An aspartate at the very end of the target chain lends its negative charge to this binding site, alongside aromatic side chains and an acidic stretch of loop and helix. The target is a DUF1877 domain-containing protein from Nocardia, possibly just one domain of it, and the binder is a 72-residue minibinder. All structures and binding effects here are computed, not measured.

Target sequence: MDELVTFRESQFINFRDYEFDSGAHHLYRWIVIKTYDLAGAISDDKAIIAGVIGSVEYRDDYVGGGVDPNGNVHGPYWLTSISPACYLPRDGSTFRRVLDEWLGMGGVIPSGLRSVIDEALRPLYDPSISCYELPRLSESAINDYADIHSKYHEFLFISRNEKKAVLLVASDD

Starting binder: MTLKEAFAIVAKEIEENPRLNGSPKRLVIMVLMLLKKKNVKTTAEEFEEELEKYVGPKETKEQEKIIRKKIQ

Structure prediction before any mutation:
């Protein structure tokens, strides 16, 4: 059976699990990274994005319900408000700038946490990778429990060299 | 289900699940979600009184705006 994208794994990085120095704070920040394998030679990025949006693992509220195969939300948004067109192409410098700014909010990142983040994110800085951002959607797209997210940053990466799509969410309560 | 039971269930879930962050705001939102799912009515005052037992008066005060927005 040929799926355009196939979910492979999820990684969760919880900043609270690390001890921050005096004057710094985890700020309840977290990063979730979901990796999908790409089938064959797929020329159309929108088809790949549609495949990710259609996956069961995309139906994650990021609150406490987790992935729900029958769910109707994706993070702060109603699932029905999201289409491939919502994902806007970005250059890699945009991702690095947004992430670096967000990482800097709470002071010095503990070395153990920094190592984990760097290892997870380093492959995504490759300039050959296509990068898309899900920007803040309209008020009508925002679901009833979106208030939990103080900042919410979402990016989708497509690497044809590695035959992977990577959905990254960086947020804080 | 009672308000006290809802808080106990959610607090235990947050403690036991490493993929949950455990912020005061997350506790509030998850309890509100459970109350709605179970059709449990409460007042903002009762909710805040129970929340205070888990996060203390300072954190409870910080969450009042969200609570009162969701409980009308």
């Amino acid at each position: 059976m040929d799926e355009l994208v196939t979910f492979r794994e999820s990684q969760f990085i919880n900043f609270r699990d690390y001890e921050f120095d005096s004057g710094a704070h985890h700020l309840y920040r977290w990063i979730v990274i979901k990796t999908y394998d790409l089938a064959g030679a797929i020329s159309d990025d929108k088809a790949i994005i549609a495949g990710v949006i259609g996956s069961v693992e995309y139906r994650d509220d990021y609150v406490g319900g987790g992935v729900d195969p029958n769910g109707n939300v994706h993070g702060p948004y109603w699932l029905t408000s999201i289409s491939p067109a919502c994902y806007l192409p970005r250059d890699g410098s945009t991702f690095r700038r947004v992430l670096d700014e967000w990482l800097g909010m709470g002071g010095v990142i503990p070395s153990g946490l920094r190592s984990v983040i760097d290892e997870a994110l380093r492959p995504l800085y490759d300039p050959s990778i296509s990068c898309y951002e899900l920007p803040r959607l309209s008020e009508s797209a925002i679901n009833d429990y979106a208030d939990i997210h103080s900042k919410y940053h979402e990016f989708l990466f497509i690497s044809r060299n590695e035959k992977k799509a990577v959905l990254l969410v960086a947020s804080d309560d | 289900m009672t308000l006290k039971e809802a808080f106990a269930i959610v607090a235990k879930e947050i403690e036991e699940n490493p993929r949950l962050n455990g912020s005061p705001k997350r506790l509030v939102i998850m309890v509100l979600m459970l109350l709605k799912k179970k059709n449990v009515k409460t007042t903002a005052e009762e909710f805040e009184e129970e929340l205070e037992k888990y996060v203390g008066p300072k954190e409870t005060k910080e969450q009042e705006k969200i609570i009162r927005k969701k409980i009308q």

Each trial mutates the working design, the best binder so far, and is compared with it.

## Trial 1: Position 32

Q: Leu32, in the binder's second helix, only grazes target Tyr145. What does Leu32→Val do?

A: Predicted affinity falls. Valine still grazes Tyr145, but binder Lys36 loses its salt bridge to target Asp144. Valine suits helices less well than leucine, which may unsettle this stretch.

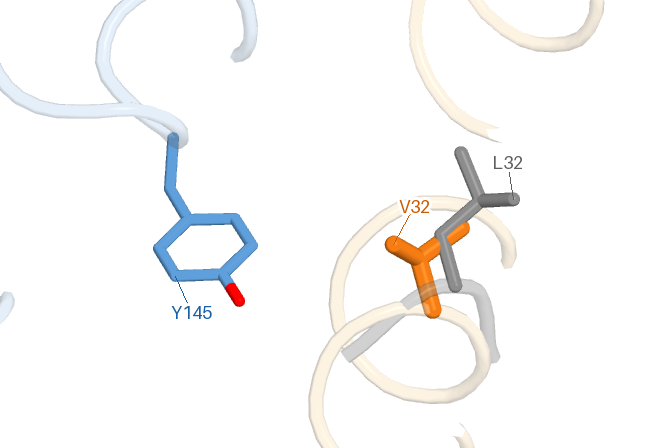
Leu32→Val beside target Tyr145, with the old side chain gray, the new one orange and target residues blue. Only one of the repeated predictions is pictured each time, with dashes for its possible hydrogen bonds; only those that persist from model to model count as bonds in the text.

## Trial 2: Positions 18, 33 and 69

Q: Binder Pro18 brushes target Phe12 and Asn14, Met33 rests against target Val63 and Tyr145, and Lys69 pairs with target Asp147. How does Pro18→Gly + Met33→Gln + Lys69→Gly fare?

A: Computed binding holds roughly level, so the starting design stays. Gln33 keeps the packing and adds a hydrogen bond to target Asp61, while Gly69 gives up the salt bridge. Gain and loss may cancel.

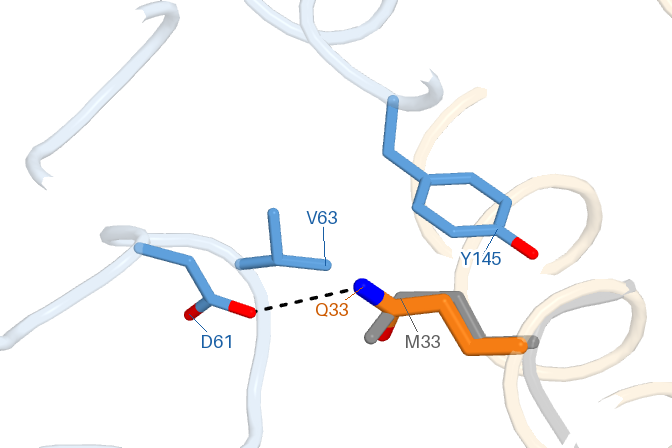
Met33→Gln with target Asp61, Val63 and Tyr145.

## Trial 3: Positions 19, 20 and 29

Q: In the binder's loop, Arg19 lies against target Phe12, and Leu20's backbone hydrogen-bonds to target Arg16. Ile29, in the second helix, contacts target Tyr145 and Ile148. What about Arg19→Phe + Leu20→Phe + Ile29→Arg?

A: The prediction scarcely moves, and nothing is kept. Phe19 stays on Phe12, and Phe20 trades its backbone bond for contact with target Gly64. Arg29 retains the packing and pairs with target Asp147, but binder Lys69 loses that partner, suggesting that charge pairs are mostly reshuffled.

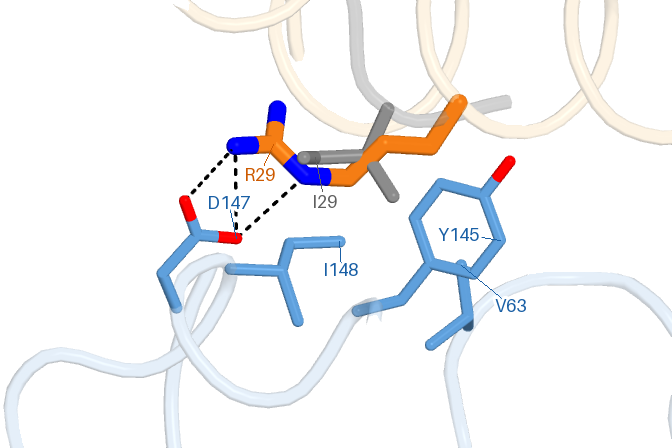
Ile29→Arg with target Val63, Tyr145, Asp147 and Ile148.

## Trial 4: Positions 18, 33 and 70

Q: Binder Pro18 is only lightly engaged, and Met33 spans target Val63 and Tyr145. Lys70, in the fourth helix, bonds to target Asp144's backbone and pairs with Asp147. What follows from Pro18→Ile + Met33→Val + Lys70→His?

A: This variant comes out behind in the prediction. Ile18 finds no lasting contact, His70 hydrogen-bonds to Asp147, and Val33 touches Asp144 and Tyr145 but no longer Val63. Valine's shorter reach could matter, though no mutation is isolated.

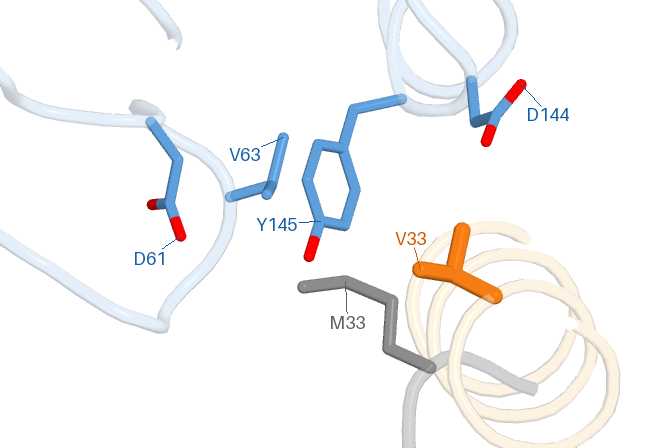
Met33→Val with target Asp61, Val63, Asp144 and Tyr145.

## Trial 5: Position 70

Q: What does Lys70→His do alone, replacing the lysine that engages target Asp144 and Asp147?

A: Predicted affinity rises, and His70 joins the working design. The salt bridge goes, but histidine keeps the bond to Asp144's backbone and packs against target Tyr145. That ring contact may be worth more than an exposed charge pair. Trial 4's setback therefore probably involves its other mutations.

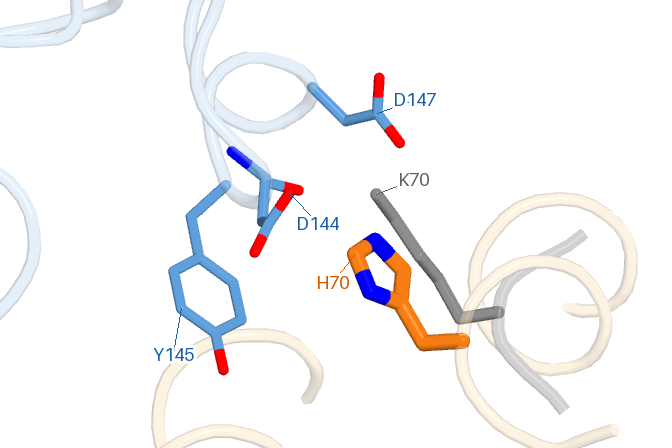
Lys70→His with target Asp144, Tyr145 and Asp147.

## Trial 6: Position 21

Q: Binder Asn21, in the loop, now touches target Tyr28 and hydrogen-bonds to the terminal Asp173. What happens with Asn21→Leu?

A: The mutation is expected to reduce affinity. Leu21 instead lies against target Arg16, with a backbone bond to target Asn14. Its side chain cannot hydrogen-bond to Asp173, a likely cost.

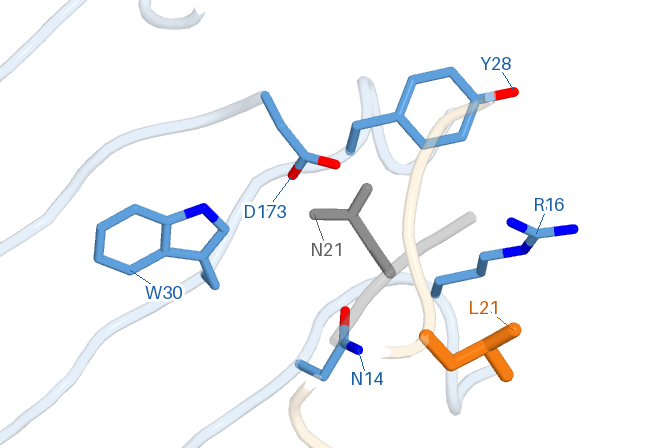
Asn21→Leu with target Asn14, Arg16, Tyr28, Trp30 and Asp173.

## Trial 7: Positions 19, 25 and 29

Q: Binder Arg19 bonds to target Ser10 and rests on Phe12. Lys25 lies along target Ile148 and Asp173 and bonds to Ser150, while Ile29 contacts target Val63, Tyr145 and Ile148. How does Arg19→Tyr + Lys25→Glu + Ile29→Val compare?

A: Computed binding goes down sharply. Tyr19 loses Ser10, Val29 loses Ile148, and Glu25 is left with only glancing contact. Repulsion between Glu25 and Asp173 is a plausible cause, but the mutations cannot be separated.

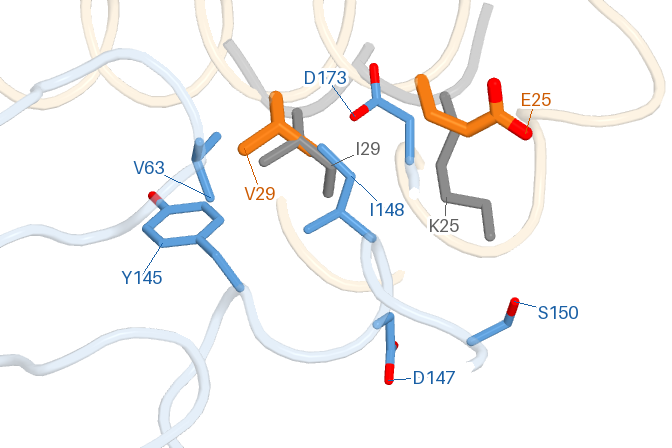
Ile29→Val and Lys25→Glu with target Val63, Tyr145, Asp147, Ile148, Ser150 and Asp173.

## Trial 8: Position 21

Q: Binder Asn21 contacts target Tyr28 and bonds to Asp173. What does Asn21→Thr bring?

A: It comes out ahead in the prediction and is carried forward. Thr21 keeps both interactions and also packs against target Trp30 and Asp173. Threonine's compact pairing of a hydroxyl and a methyl probably suits a spot both acidic and aromatic.

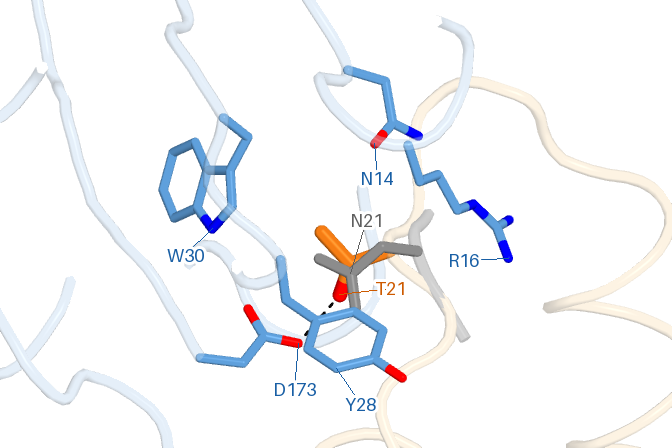
Asn21→Thr with target Asn14, Arg16, Tyr28, Trp30 and Asp173.

## Trial 9: Position 13

Q: Glu13, in the binder's first helix, skims target Gly64. What is the effect of Glu13→Lys?

A: Predicted affinity is essentially unchanged, and Glu13 stays. Lysine hydrogen-bonds to Gly64's backbone, but a bond from such a flexible side chain may add little.

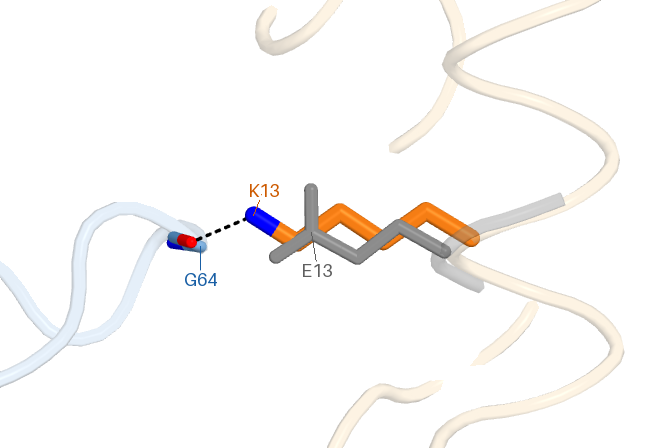
Glu13→Lys beside target Gly64.

## Trial 10: Positions 15, 29 and 55

Q: Binder Glu15 and Val55, in the first and third helices, have no lasting target contacts, while Ile29 touches target Val63, Tyr145 and Ile148. What comes of Glu15→Lys + Ile29→Leu + Val55→Ile?

A: Computed binding goes up, and all three enter the working design. Leu29 packs against Tyr145 and Ile148 without Val63, and the other two still make no steady contact. The contacts do not explain the gain, and no single mutation can claim it.

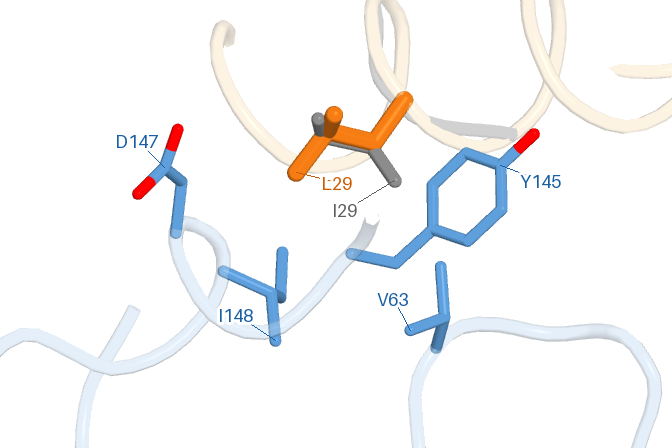
Ile29→Leu with target Val63, Tyr145, Asp147 and Ile148.

## Trial 11: Position 21

Q: Binder Thr21 nestles against target Tyr28 and Trp30 and bonds to Asp173. How does Thr21→Asp fare?

A: Predicted affinity falls steeply. Asp21 abandons those partners for a salt bridge with target Arg16, and neighboring binder residues lose hydrogen bonds to target Ser10, Asn14 and Arg16. Repulsion from Asp173 probably displaces the loop.

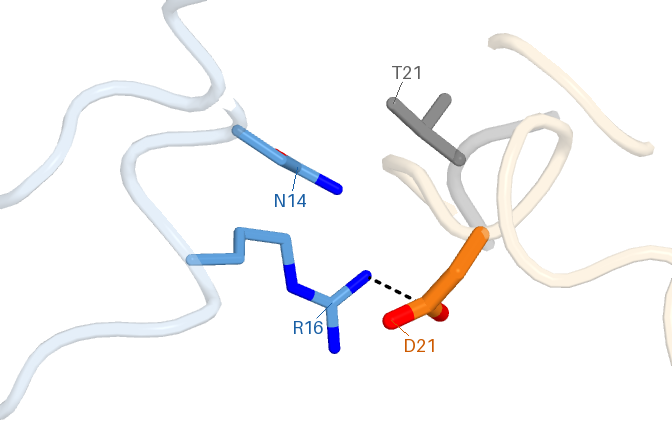
Thr21→Asp with target Asn14 and Arg16, the old binder overlaid on the new pose.

## Trial 12: Positions 20, 21 and 33

Q: Binder Leu20's backbone bonds to target Asn14 and Arg16. Thr21 meets target Tyr28, Trp30 and Asp173, and Met33 covers target Val63 and Tyr145. What about Leu20→Phe + Thr21→Asn + Met33→Lys?

A: The trio comes out far behind in the prediction. Phe20 loses the backbone bonds and touches target Gly64, while Asn21 keeps the Asp173 bond but loses Trp30. Lys33 pairs with target Asp61 and leaves Val63. Undoing trial 8 probably contributes, though the other mutations may too.

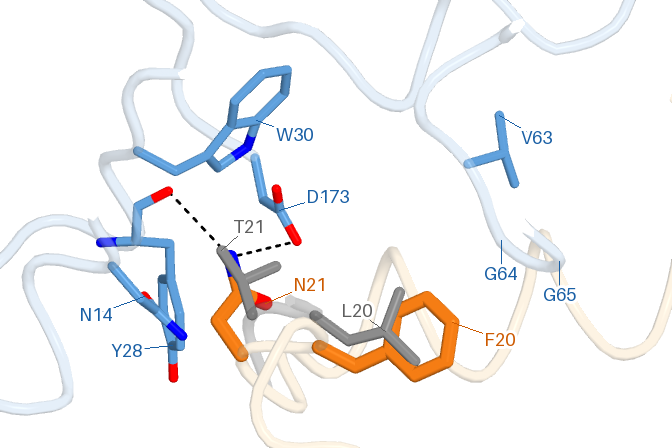
Thr21→Asn and Leu20→Phe with target Asn14, Tyr28, Trp30, Val63, Gly64, Gly65 and Asp173.

## Trial 13: Positions 17, 19 and 21

Q: Binder Asn17 grazes target Arg16, Arg19 engages target Ser10 and Phe12, and Thr21 sits against target Tyr28, Trp30 and Asp173. What does Asn17→Tyr + Arg19→Phe + Thr21→His do?

A: It is expected to reduce affinity greatly. Tyr17 has no stable partner, Phe19 keeps only Phe12, and His21 turns to Arg16. Binder Leu20 also loses its backbone bonds to the target. Together, the rings may distort the loop.

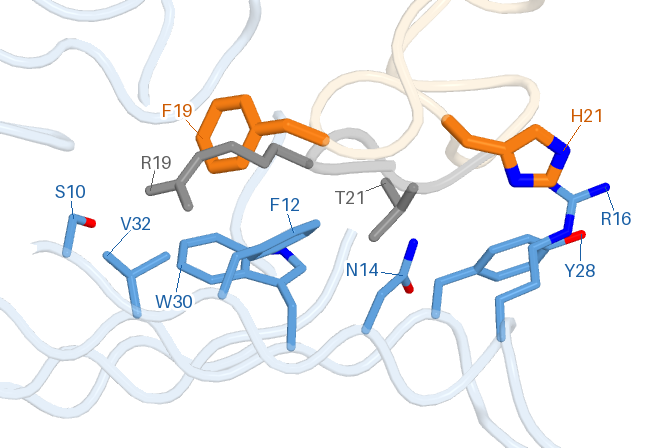
Thr21→His and Arg19→Phe with target Ser10, Phe12, Asn14, Arg16, Tyr28, Trp30 and Val32.

## Trial 14: Position 21

Q: Binder Thr21 combines packing against target Tyr28 and Trp30 with a bond to Asp173. What happens with the similarly branched Thr21→Ile?

A: Computed binding goes down by a wide margin. Ile21 keeps the packing and even reaches target Phe12, but the Asp173 hydrogen bond disappears, as do the loop's backbone bonds to target Asn14. Extra hydrophobic contact apparently cannot replace a small hydrogen-bond donor.

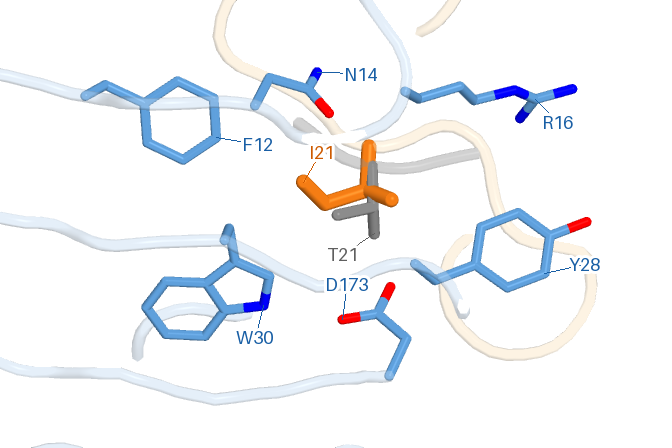
Thr21→Ile with target Phe12, Asn14, Arg16, Tyr28, Trp30 and Asp173.

## Trial 15: Position 24

Q: Pro24 begins the binder's second helix and leans on target Tyr28. What does Pro24→Glu do?

A: Predicted affinity falls heavily. The variant cannot be placed reliably on the target, so its contacts are unknown. Proline may both stiffen the start of the helix and give Tyr28 a nonpolar surface.

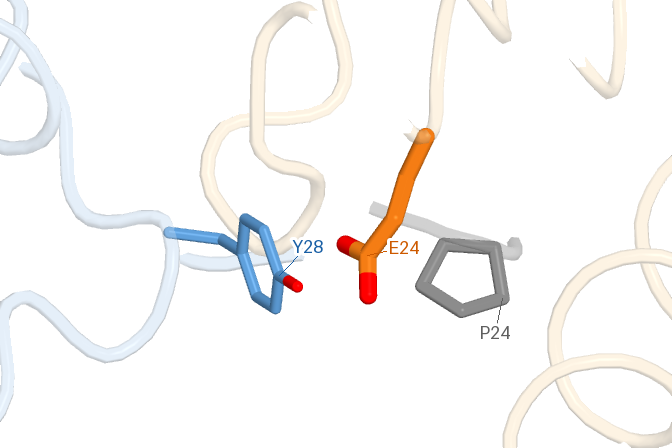
Pro24→Glu beside target Tyr28, the variant overlaid on the earlier design's pose.

## What the target wants

The best design is that of trial 10, carrying Glu15→Lys + Asn21→Thr + Ile29→Leu + Val55→Ile + Lys70→His. It comes out far ahead of the start in the prediction, with a confidently modelled interface.

Final binder: MTLKEAFAIVAKEIKENPRLTGSPKRLVLMVLMLLKKKNVKTTAEEFEEELEKYIGPKETKEQEKIIRKHIQ

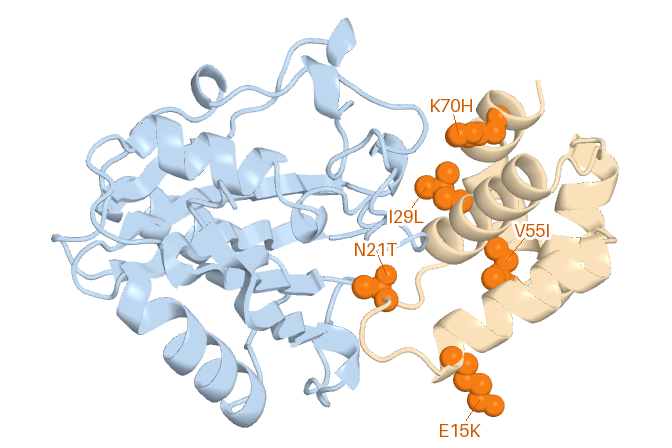
The final complex, with the target pale blue, the binder pale orange and side chains that differ from the start as orange spheres.

The predictions favor a binder loop whose backbone bonds to target Asn14 and Arg16. Position 21 does best with threonine, small, neutral and able to bond to target Asp173 while touching Tyr28 and Trp30. Proline is favored at 24, against target Tyr28, and histidine over lysine at 70, against target Tyr145.

In the second helix, the model places binder Lys25 and Arg26 around target Asp173, with hydrophobic Leu29, Met30 and Met33 covering target Val63, Tyr145 and Ile148. Binder Lys36 and Lys69 pair with target Asp144 and Asp147. None of these was varied alone, so their individual worth is less certain.

The predictions argue against acidic residues at binder positions 21 and 24, and probably 25, against leucine or isoleucine at 21, and against valine at 32. A new salt bridge or extra packing is unlikely to help if it costs the loop its hydrogen bonds.